The starting design is a 112-residue nanobody that rests against a RidA family protein from Rheinheimera, using all three CDR loops and part of its framework. The structures described here are computed, and every verdict on binding likewise comes from prediction rather than measurement.

Target sequence: MRFVMSYLKPLLLGLSLLSLTALAHSAAQNIPTLDGQVYIQSERAKQAYDQWHFAPARSSGDLVFFSGVIAAAPAEGADTELFKKNLRHAFGNLETLLKQAGLGTEHVVKINSYHLFNSPLFKGTKEQHVAAVMAVKDEFFKAPYPAWTAVGVAELFADQGLVEIEIIARKPAAKP

Starting nanobody: EVQLVESGGGLVQAGGSLRLSCVASGIIYDFYWLAWYRQPPGNERDWVATIMNKLLGYADSVKGRFTVSRDNAKNTLYLQMNSLEPEDTATYYCWDFFYDIWGQGTLVTVSS

The two are predicted to dock like this:
């Protein structure tokens, strides 16, 4: 049976599709690897993997490695409040990837963040940038906290990026 | 909070051209990973073209005939479709990677 985005389509009526993404579970085709798997649980993951040759999430043994997500600014720039809004969306994307791997933020053991502190698109100081990132990170990550490395970089791949954030998570131990 | 609206579809003769637009509304902070998909009548939705930052990708079936571009100041993604063929008949959708949202689609019909 084809699972199917095609069901969605006849509907071009569009809005009847509250749960039609459930009909698209067929896109959820994880790819086995030598020591784990690549998680393909969304069109987003499929696009990244098929077209850009990177895995949004890939496990190796008990560890799961995630590609970075970016919080960016519009062309006219962002103040701290808009930056926090964009950060919540970026951390929300990481949380979605965790859930698609059967995990939550409590399974995260490492955060790496790469900051473009000198971006002309942020209307604030370096201290305000860091404070915004910490405030939103604390909304998603509670004690016990993951390890965290934060560094400034000369450039991000995304032209409008302010910070890129990647995580590493560990699967919970099996019950004794 | 972010919506995508496609426009520019219509009826065109084979060999003709159309330009589709996808306008994003709301606050856009990541308007650089966008794609066009199409759904031919009675078929699955197929990838057509992607713009990611300044990198472009095209499905083999449209390469050389279609061009994707964007204007970040207008929050608009474009698809220029040239040398249209009846097989290009479909509802065309834009998609944003970061928000994982779709527009409602615009119908393109290419007659023989």
């Amino acid at each position: 049976m084809r699972f199917v985005m095609s069901y969605l389509k006849p509907l071009l009526l569009g809005l009847s599709l509250l749960s039609l993404t459930a009909l698209a579970h067929s896109a959820a085709q994880n790819i086995p690897t030598l020591d784990g798997q690549v998680y393909i649980q969304s069109e987003r993951a499929k696009q990244a993997y098929d077209q850009w040759h990177f895995a949004p999430a890939r496990s190796s043994g008990d560890l799961v490695f995630f590609s970075g997500v970016i919080a960016a600014a519009p062309a006219e720039g962002a103040d701290t409040e808009l930056f926090k809004k964009n950060l919540r969306h970026a951390f929300g994307n990481l949380e979605t990837l965790l859930k698609q791997a059967g995990l939550g933020t409590e399974h995260v053991v490492k955060i790496n963040s790469y900051h473009l502190f000198n971006s002309p698109l942020f209307k604030g100081t370096k201290e305000q940038h860091v404070a915004a990132v910490m405030a939103v990170k604390d909304e998603f990550f509670k004690a016990p906290y993951p390890a965290w490395t934060a560094v400034g970089v000369a450039e991000l791949f995304a032209d409008q990026g302010l910070v890129e954030i990647e995580i590493i998570a560990r699967k919970p131990a099996a019950k004794p | 909070e972010v919506q995508l609206v496609e426009s520019g579809g219509g009826l065109v003769q084979a060999g003709g051209s159309l330009r589709l637009s996808c306008v994003a509304s709301g606050i856009i902070y990541d308007f650089y990973w966008l794609a066009w998909y199409r759904q031919p009548p009675g078929n699955e939705r197929d990838w057509v073209a992607t713009i990611m930052n300044k990198l472009l990708g095209y499905a083999d079936s449209v390469k050389g005939r279609f061009t994707v571009s964007r204007d970040n100041a207008k929050n608009t993604l474009y698809l220029q479709m040239n040398s249209l063929e009846p097989e290009d008949t479909a509802t065309y959708y834009c998609w944003d990677f970061f928000y994982d949202i779709w527009g409602q689609g615009t119908l393109v019909t290419v007659s023989s």

Residues are numbered sequentially along each chain, not by an antibody scheme. The binder's Trp33 lies against the target's Gln47, Ala48, Trp52 and Phe54, while its Tyr37 and Trp95 meet the same helical stretch around Glu43 and Gln47. CDR2 covers the target's Trp52 and the loop holding Phe157 and Asp159. CDR1 reaches Ala73 and Asn86, and CDR3 spans the target's Arg44, His89 and Asn93. This design is the current lead until another improves on it.

Round one makes the change Y29W in CDR1, and the binder is expected to bind about as tightly. Tyr29 shares a backbone hydrogen bond with the target's Ala73 and lies against Ala73, Asn86 and His89. As the pose shifts, tryptophan keeps that bond and adds one to Asn86, but leaves His89. Gain and loss may cancel, and Tyr29 stays.

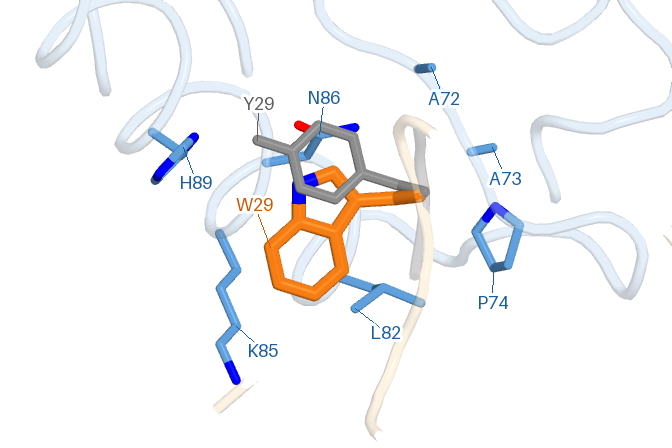
Y29W near the target's Ala73, Asn86 and His89, with the old side chain gray, the new one orange and target residues blue. The close-ups each come from a single predicted structure, whose polar contacts are dashed; some don't hold up in repeat predictions, and the text doesn't count them.

Round two brings F98D to CDR3, and this variant outperforms the current lead in predicted binding. Phe98 rests on the target's His89 and Ala90, with a backbone-mediated hydrogen bond to Asn93. Aspartate gives up the packing but has such bonds to both His89 and Asn93. The pose moves, and the binder's Asp100 loses its salt bridge to the target's Arg44. A small polar residue seems to suit this polar patch better than a ring does. F98D is carried forward.

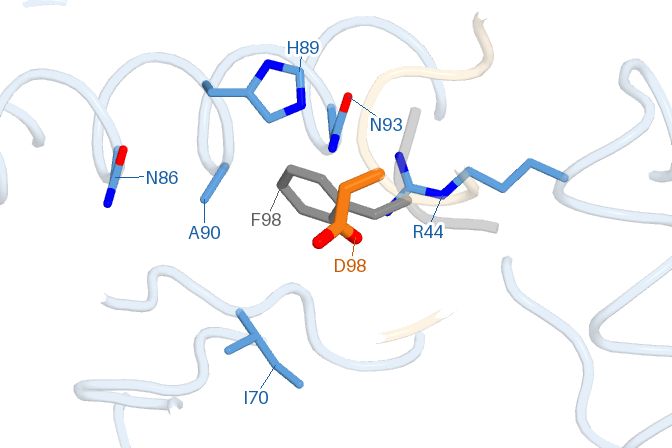
F98D beside the target's Arg44, His89, Ala90 and Asn93.

In round three, the model indicates that F97Y likely enhances binding. Both rings lie against the target's Arg44, and with tyrosine a backbone hydrogen bond to that residue, present at the start but absent after F98D, returns. The added hydroxyl has no evident partner, so it may help indirectly by settling the loop. Tyr97 joins the current lead.

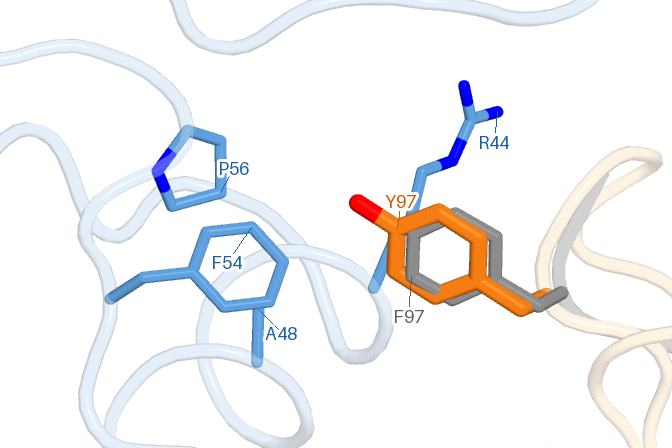
F97Y with the target's Arg44, Ala48, Phe54 and Pro56.

Round four assesses Y32F, whose computed binding is on par with that of the current lead. Tyr32, in CDR1, touches the target's Ile70 and Ala158, whereas phenylalanine touches Phe157 and Ala158. Either ring finds nonpolar company, which suggests that the hydroxyl contributes little. The change is not kept.

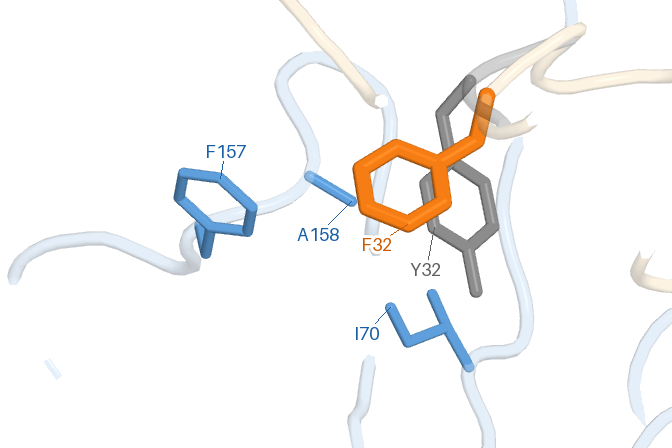
Y32F among the target's Ile70, Phe157 and Ala158.

Round five pairs Y97W/D100Y, which is predicted to bind worse than the current lead. Trp97 spreads over the target's Glu43, Arg44 and Gln47 but lacks the backbone bond to Arg44. Asp100, again salt-bridged to Arg44 in the current lead, becomes a tyrosine that only grazes it. The binder repositions: its Asp98 takes over the salt bridge, but its Tyr37 loses the hydrogen bond to Gln47 and its Met52 leaves the target's Phe157. Added bulk may be unsettling the wider interface, though neither change can be blamed alone. Both are dropped.

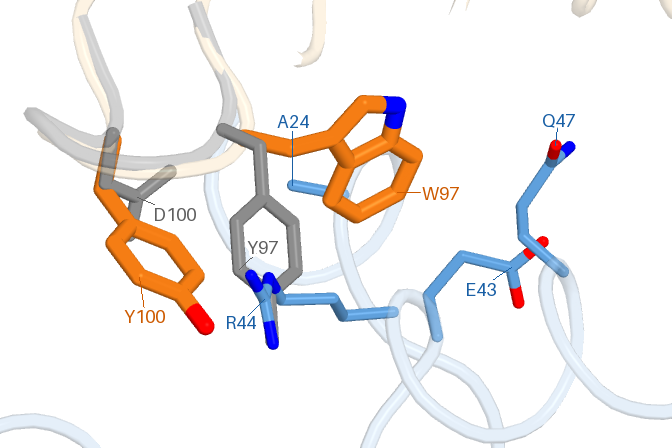
Y97W/D100Y near the target's Glu43, Arg44 and Gln47, with the old binder laid onto the new pose.

Round six models N53G in CDR2, and it appears to impair binding. Asn53 nestles against the target's loop from Phe157 to Asp159, hydrogen bonding to the backbone of both those residues and to the Asp159 side chain. Glycine makes no lasting contact. An amide can both donate and accept hydrogen bonds, which probably makes it a good match for exposed backbone. Asn53 is retained.

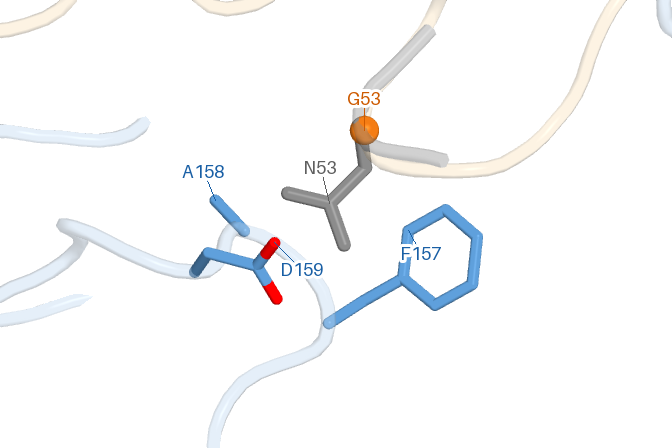
N53G facing the target's Phe157, Ala158 and Asp159.

With K54D/L55I in round seven, the binder is expected to bind less tightly. Lys54 forms a salt bridge with the target's Asp159, and aspartate puts a like charge there instead. Isoleucine preserves the contacts of Leu55 with the target's Trp52 and Phe157, while the neighboring Asn53 loses its packing on Phe157 and a hydrogen bond to Asp159. Repulsion is the likelier cause, although the pair does not isolate it. Neither change is kept.

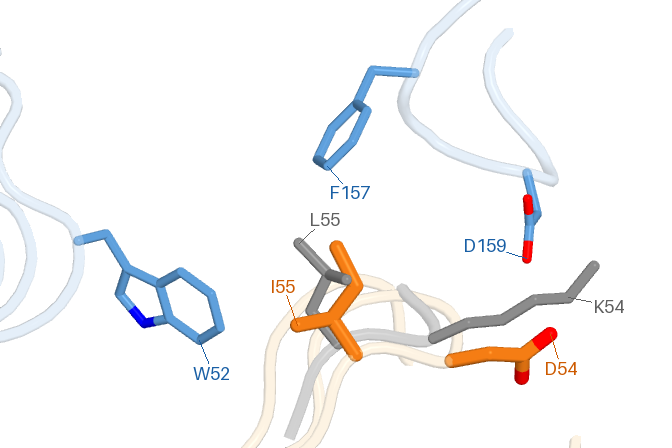
K54D/L55I opposite the target's Trp52, Phe157 and Asp159.

Round eight gives the binder I27W, which matches the current lead in predicted binding. Ile27 only brushes the target's Lys85, and the much larger tryptophan does no more. Extra hydrophobic surface presumably earns nothing at the rim when it has nothing to settle against. Ile27 remains.

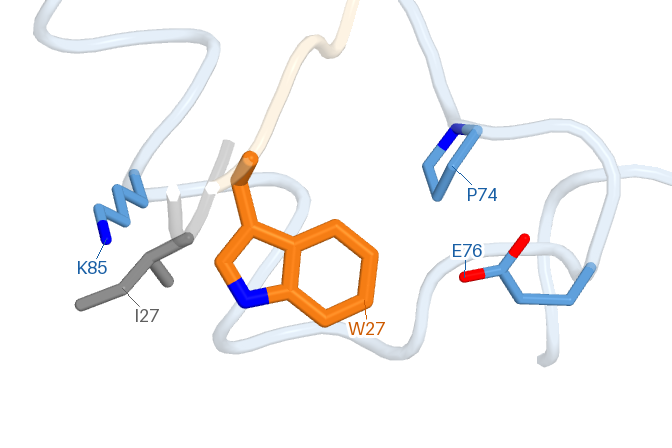
I27W near the target's Pro74, Glu76 and Lys85.

In round nine, the model suggests that Y32R diminishes binding. Arginine touches the target's Ile70 and Ala158 just as tyrosine does, but the binder's Asn53 loses a hydrogen bond to Asp159. Since phenylalanine is tolerated here, a plausible reading is that these nonpolar neighbors prefer a ring to a flexible, charged side chain. The current lead stands.

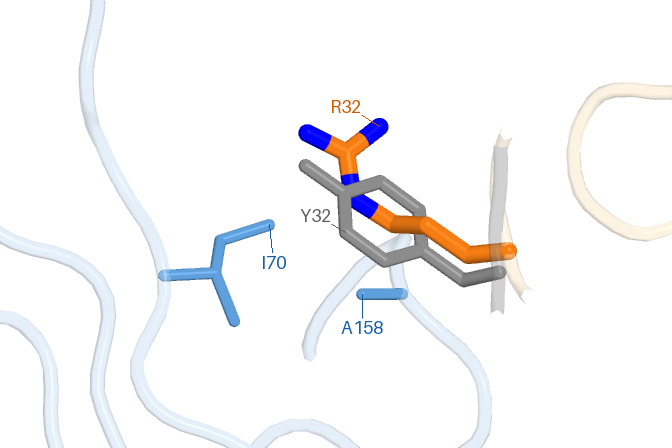
Y32R beside the target's Ile70 and Ala158.

Round ten examines W33N, and its computed binding is far weaker than that of the current lead. The broad indole of Trp33 contacts the target's Gln47, Ala48, Trp52 and Phe54, and asparagine holds on to none of them. The pose shifts, drawing the binder's Tyr32 from Ile70 to Gln160 and its Met52 off Phe157. Trp33 thus appears to be an anchor that both buries hydrophobic surface and positions its neighbors. It stays.

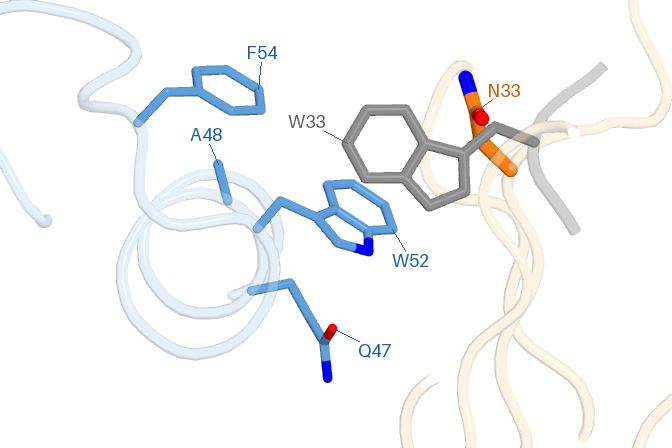
W33N against the target's Gln47, Ala48, Trp52 and Phe54.

Round eleven tries D98E, which is predicted to bind worse than the current lead. Glutamate keeps the backbone-mediated bonds to the target's His89 and Asn93, adds one to Arg44, packs against His89 and makes a further hydrogen bond to Asn93. These local gains do not explain the result. Across the interface, however, the binder's Asn53 loses its packing on Phe157 and a bond to Asp159, so the longer side chain may exact its cost at a distance. Asp98 is retained.

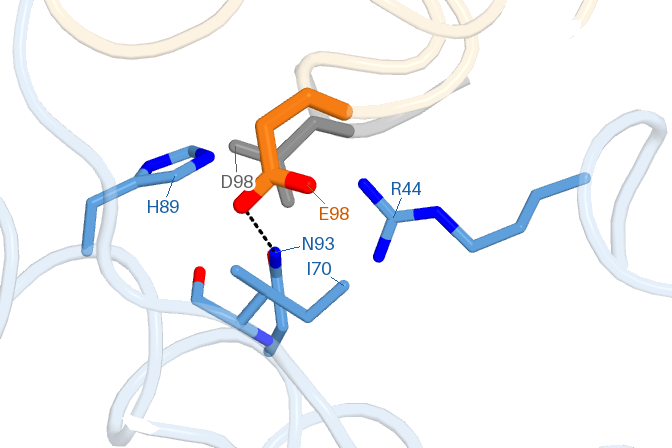
D98E with the target's Arg44, His89 and Asn93.

Round twelve models I28E/G57K, which appears to enhance binding. Ile28 touches only the target's Leu82, while glutamate keeps that contact and forms a salt bridge with Lys85. Gly57 has no stable partner, but lysine lies along the target's Trp52 and hydrogen bonds to the backbone of Gln51. Elsewhere the binder's Tyr29 gains contact with Ala72 and Ala73, and its Asn72 loses a bond to Gln160. Both new side chains offer a carbon stem for packing and a charged tip for pairing, so either or both could account for the gain. The two are carried forward together.

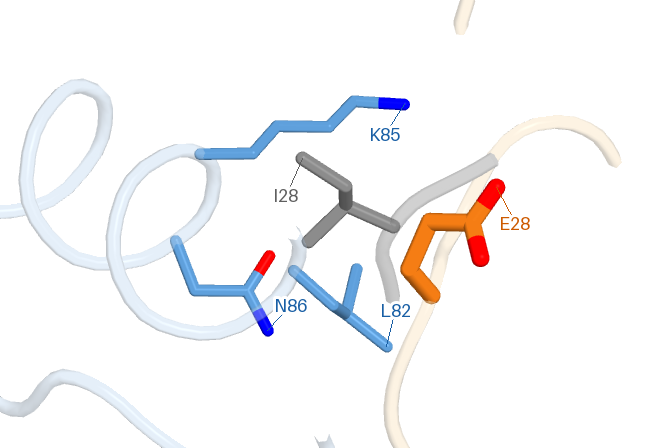
I28E, one change of the pair, beside the target's Leu82, Lys85 and Asn86.

With K54R in round thirteen, the binder is expected to bind just as tightly. Arginine makes the same salt bridge to the target's Asp159 as lysine. Together with round seven, this suggests that the sign of the charge matters more than the shape of the group carrying it. Lys54 stays.

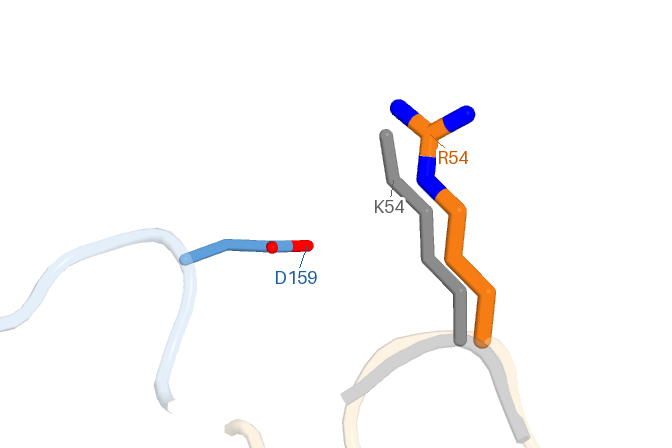
K54R opposite the target's Asp159.

Round fourteen returns to Y32F on the updated background, where it matches the current lead in modelled binding. Tyr32 now touches only the target's Ala158, and phenylalanine adds Ile70, while the binder's Thr50 gains packing against Gln47. These small additions seem to count for little, and tyrosine is kept.

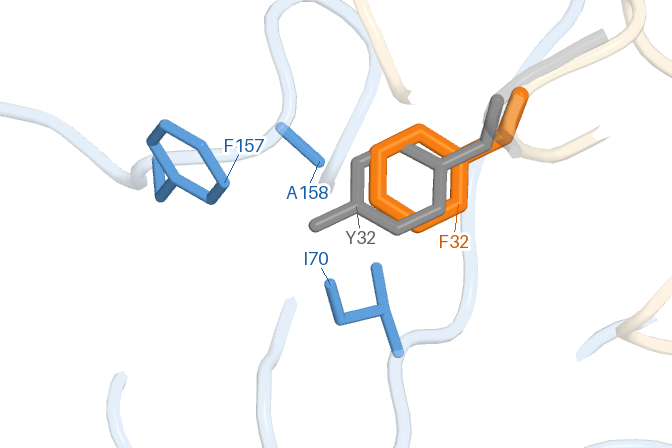
Y32F near the target's Ile70, Phe157 and Ala158.

In round fifteen, the model indicates that D30G likely has no effect on binding. Asp30 touches and hydrogen bonds to the target's Gln160, whereas glycine merely skims Ala72, Ala73 and Gln160. The binder's Tyr29 also loses its packing on those alanines. The contacts do not show why these losses are tolerated, though a hydrogen bond that competes with water often adds little. The change is not adopted.

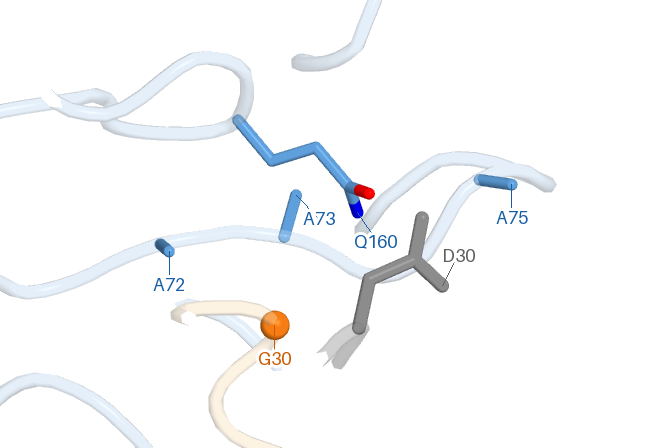
D30G near the target's Ala72, Ala73 and Gln160.

Round sixteen combines Y32F/K54R, and computed binding is on par with that of the current lead. Phe32 again adds the target's Ile70 to the contact with Ala158, and Arg54 preserves the salt bridge to Asp159. Two changes that are neutral apart remain neutral together, so the current lead is unchanged.

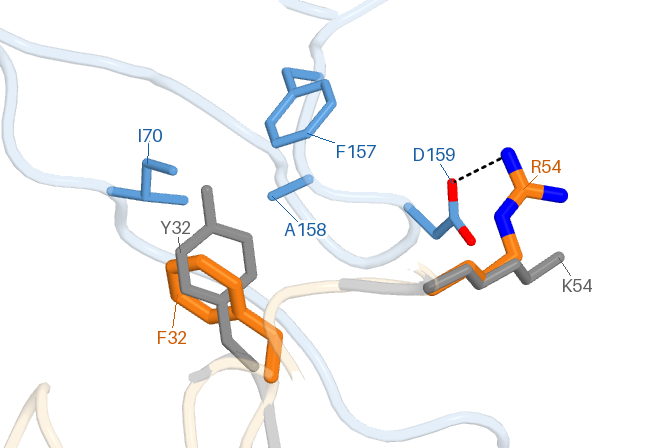
Y32F/K54R with the target's Ile70, Phe157, Ala158 and Asp159.

The best design overall is therefore the one from round twelve, carrying I28E/G57K/F97Y/F98D. It is predicted to bind far better than the starting nanobody, and its interface is modelled with confidence.

Final nanobody: EVQLVESGGGLVQAGGSLRLSCVASGIEYDFYWLAWYRQPPGNERDWVATIMNKLLKYADSVKGRFTVSRDNAKNTLYLQMNSLEPEDTATYYCWDYDYDIWGQGTLVTVSS

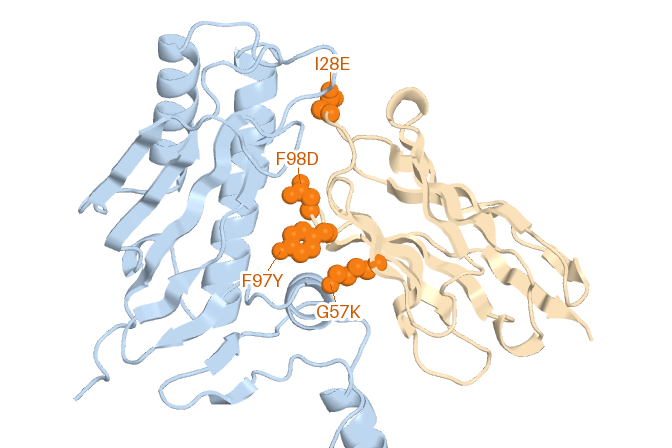
The whole final complex, with the target pale blue, the binder pale orange and the side chains that differ from the start as orange spheres.

For this target, the predictions favor a hydrophobic anchor surrounded by well-fitted polar groups. The anchor is the binder's Trp33, set against the target's Trp52 and Phe54. The target's loop around Asp159 is well served by asparagine at binder position 53 and, apparently, a positive charge at 54. In CDR3, tyrosine is favored at 97 against the target's Arg44, and the short aspartate at 98, beside His89 and Asn93, does better than phenylalanine or glutamate. Glu28 and Lys57 are favored as a pair, reaching the target's Lys85 and Trp52 respectively. The binder's Tyr37 and Trp95 also line the interface, but their importance is untested.

Position 32 accepts either tyrosine or phenylalanine, and positions 27, 29 and 30 tolerate the changes tried without predicted gain. The predictions argue against shrinking Trp33 or Asn53, placing arginine at 32, or putting large aromatics at 97 and 100 together, and probably against facing the target's Asp159 with another acid. They favor judging each change across the whole interface, since new local contacts can come with losses elsewhere.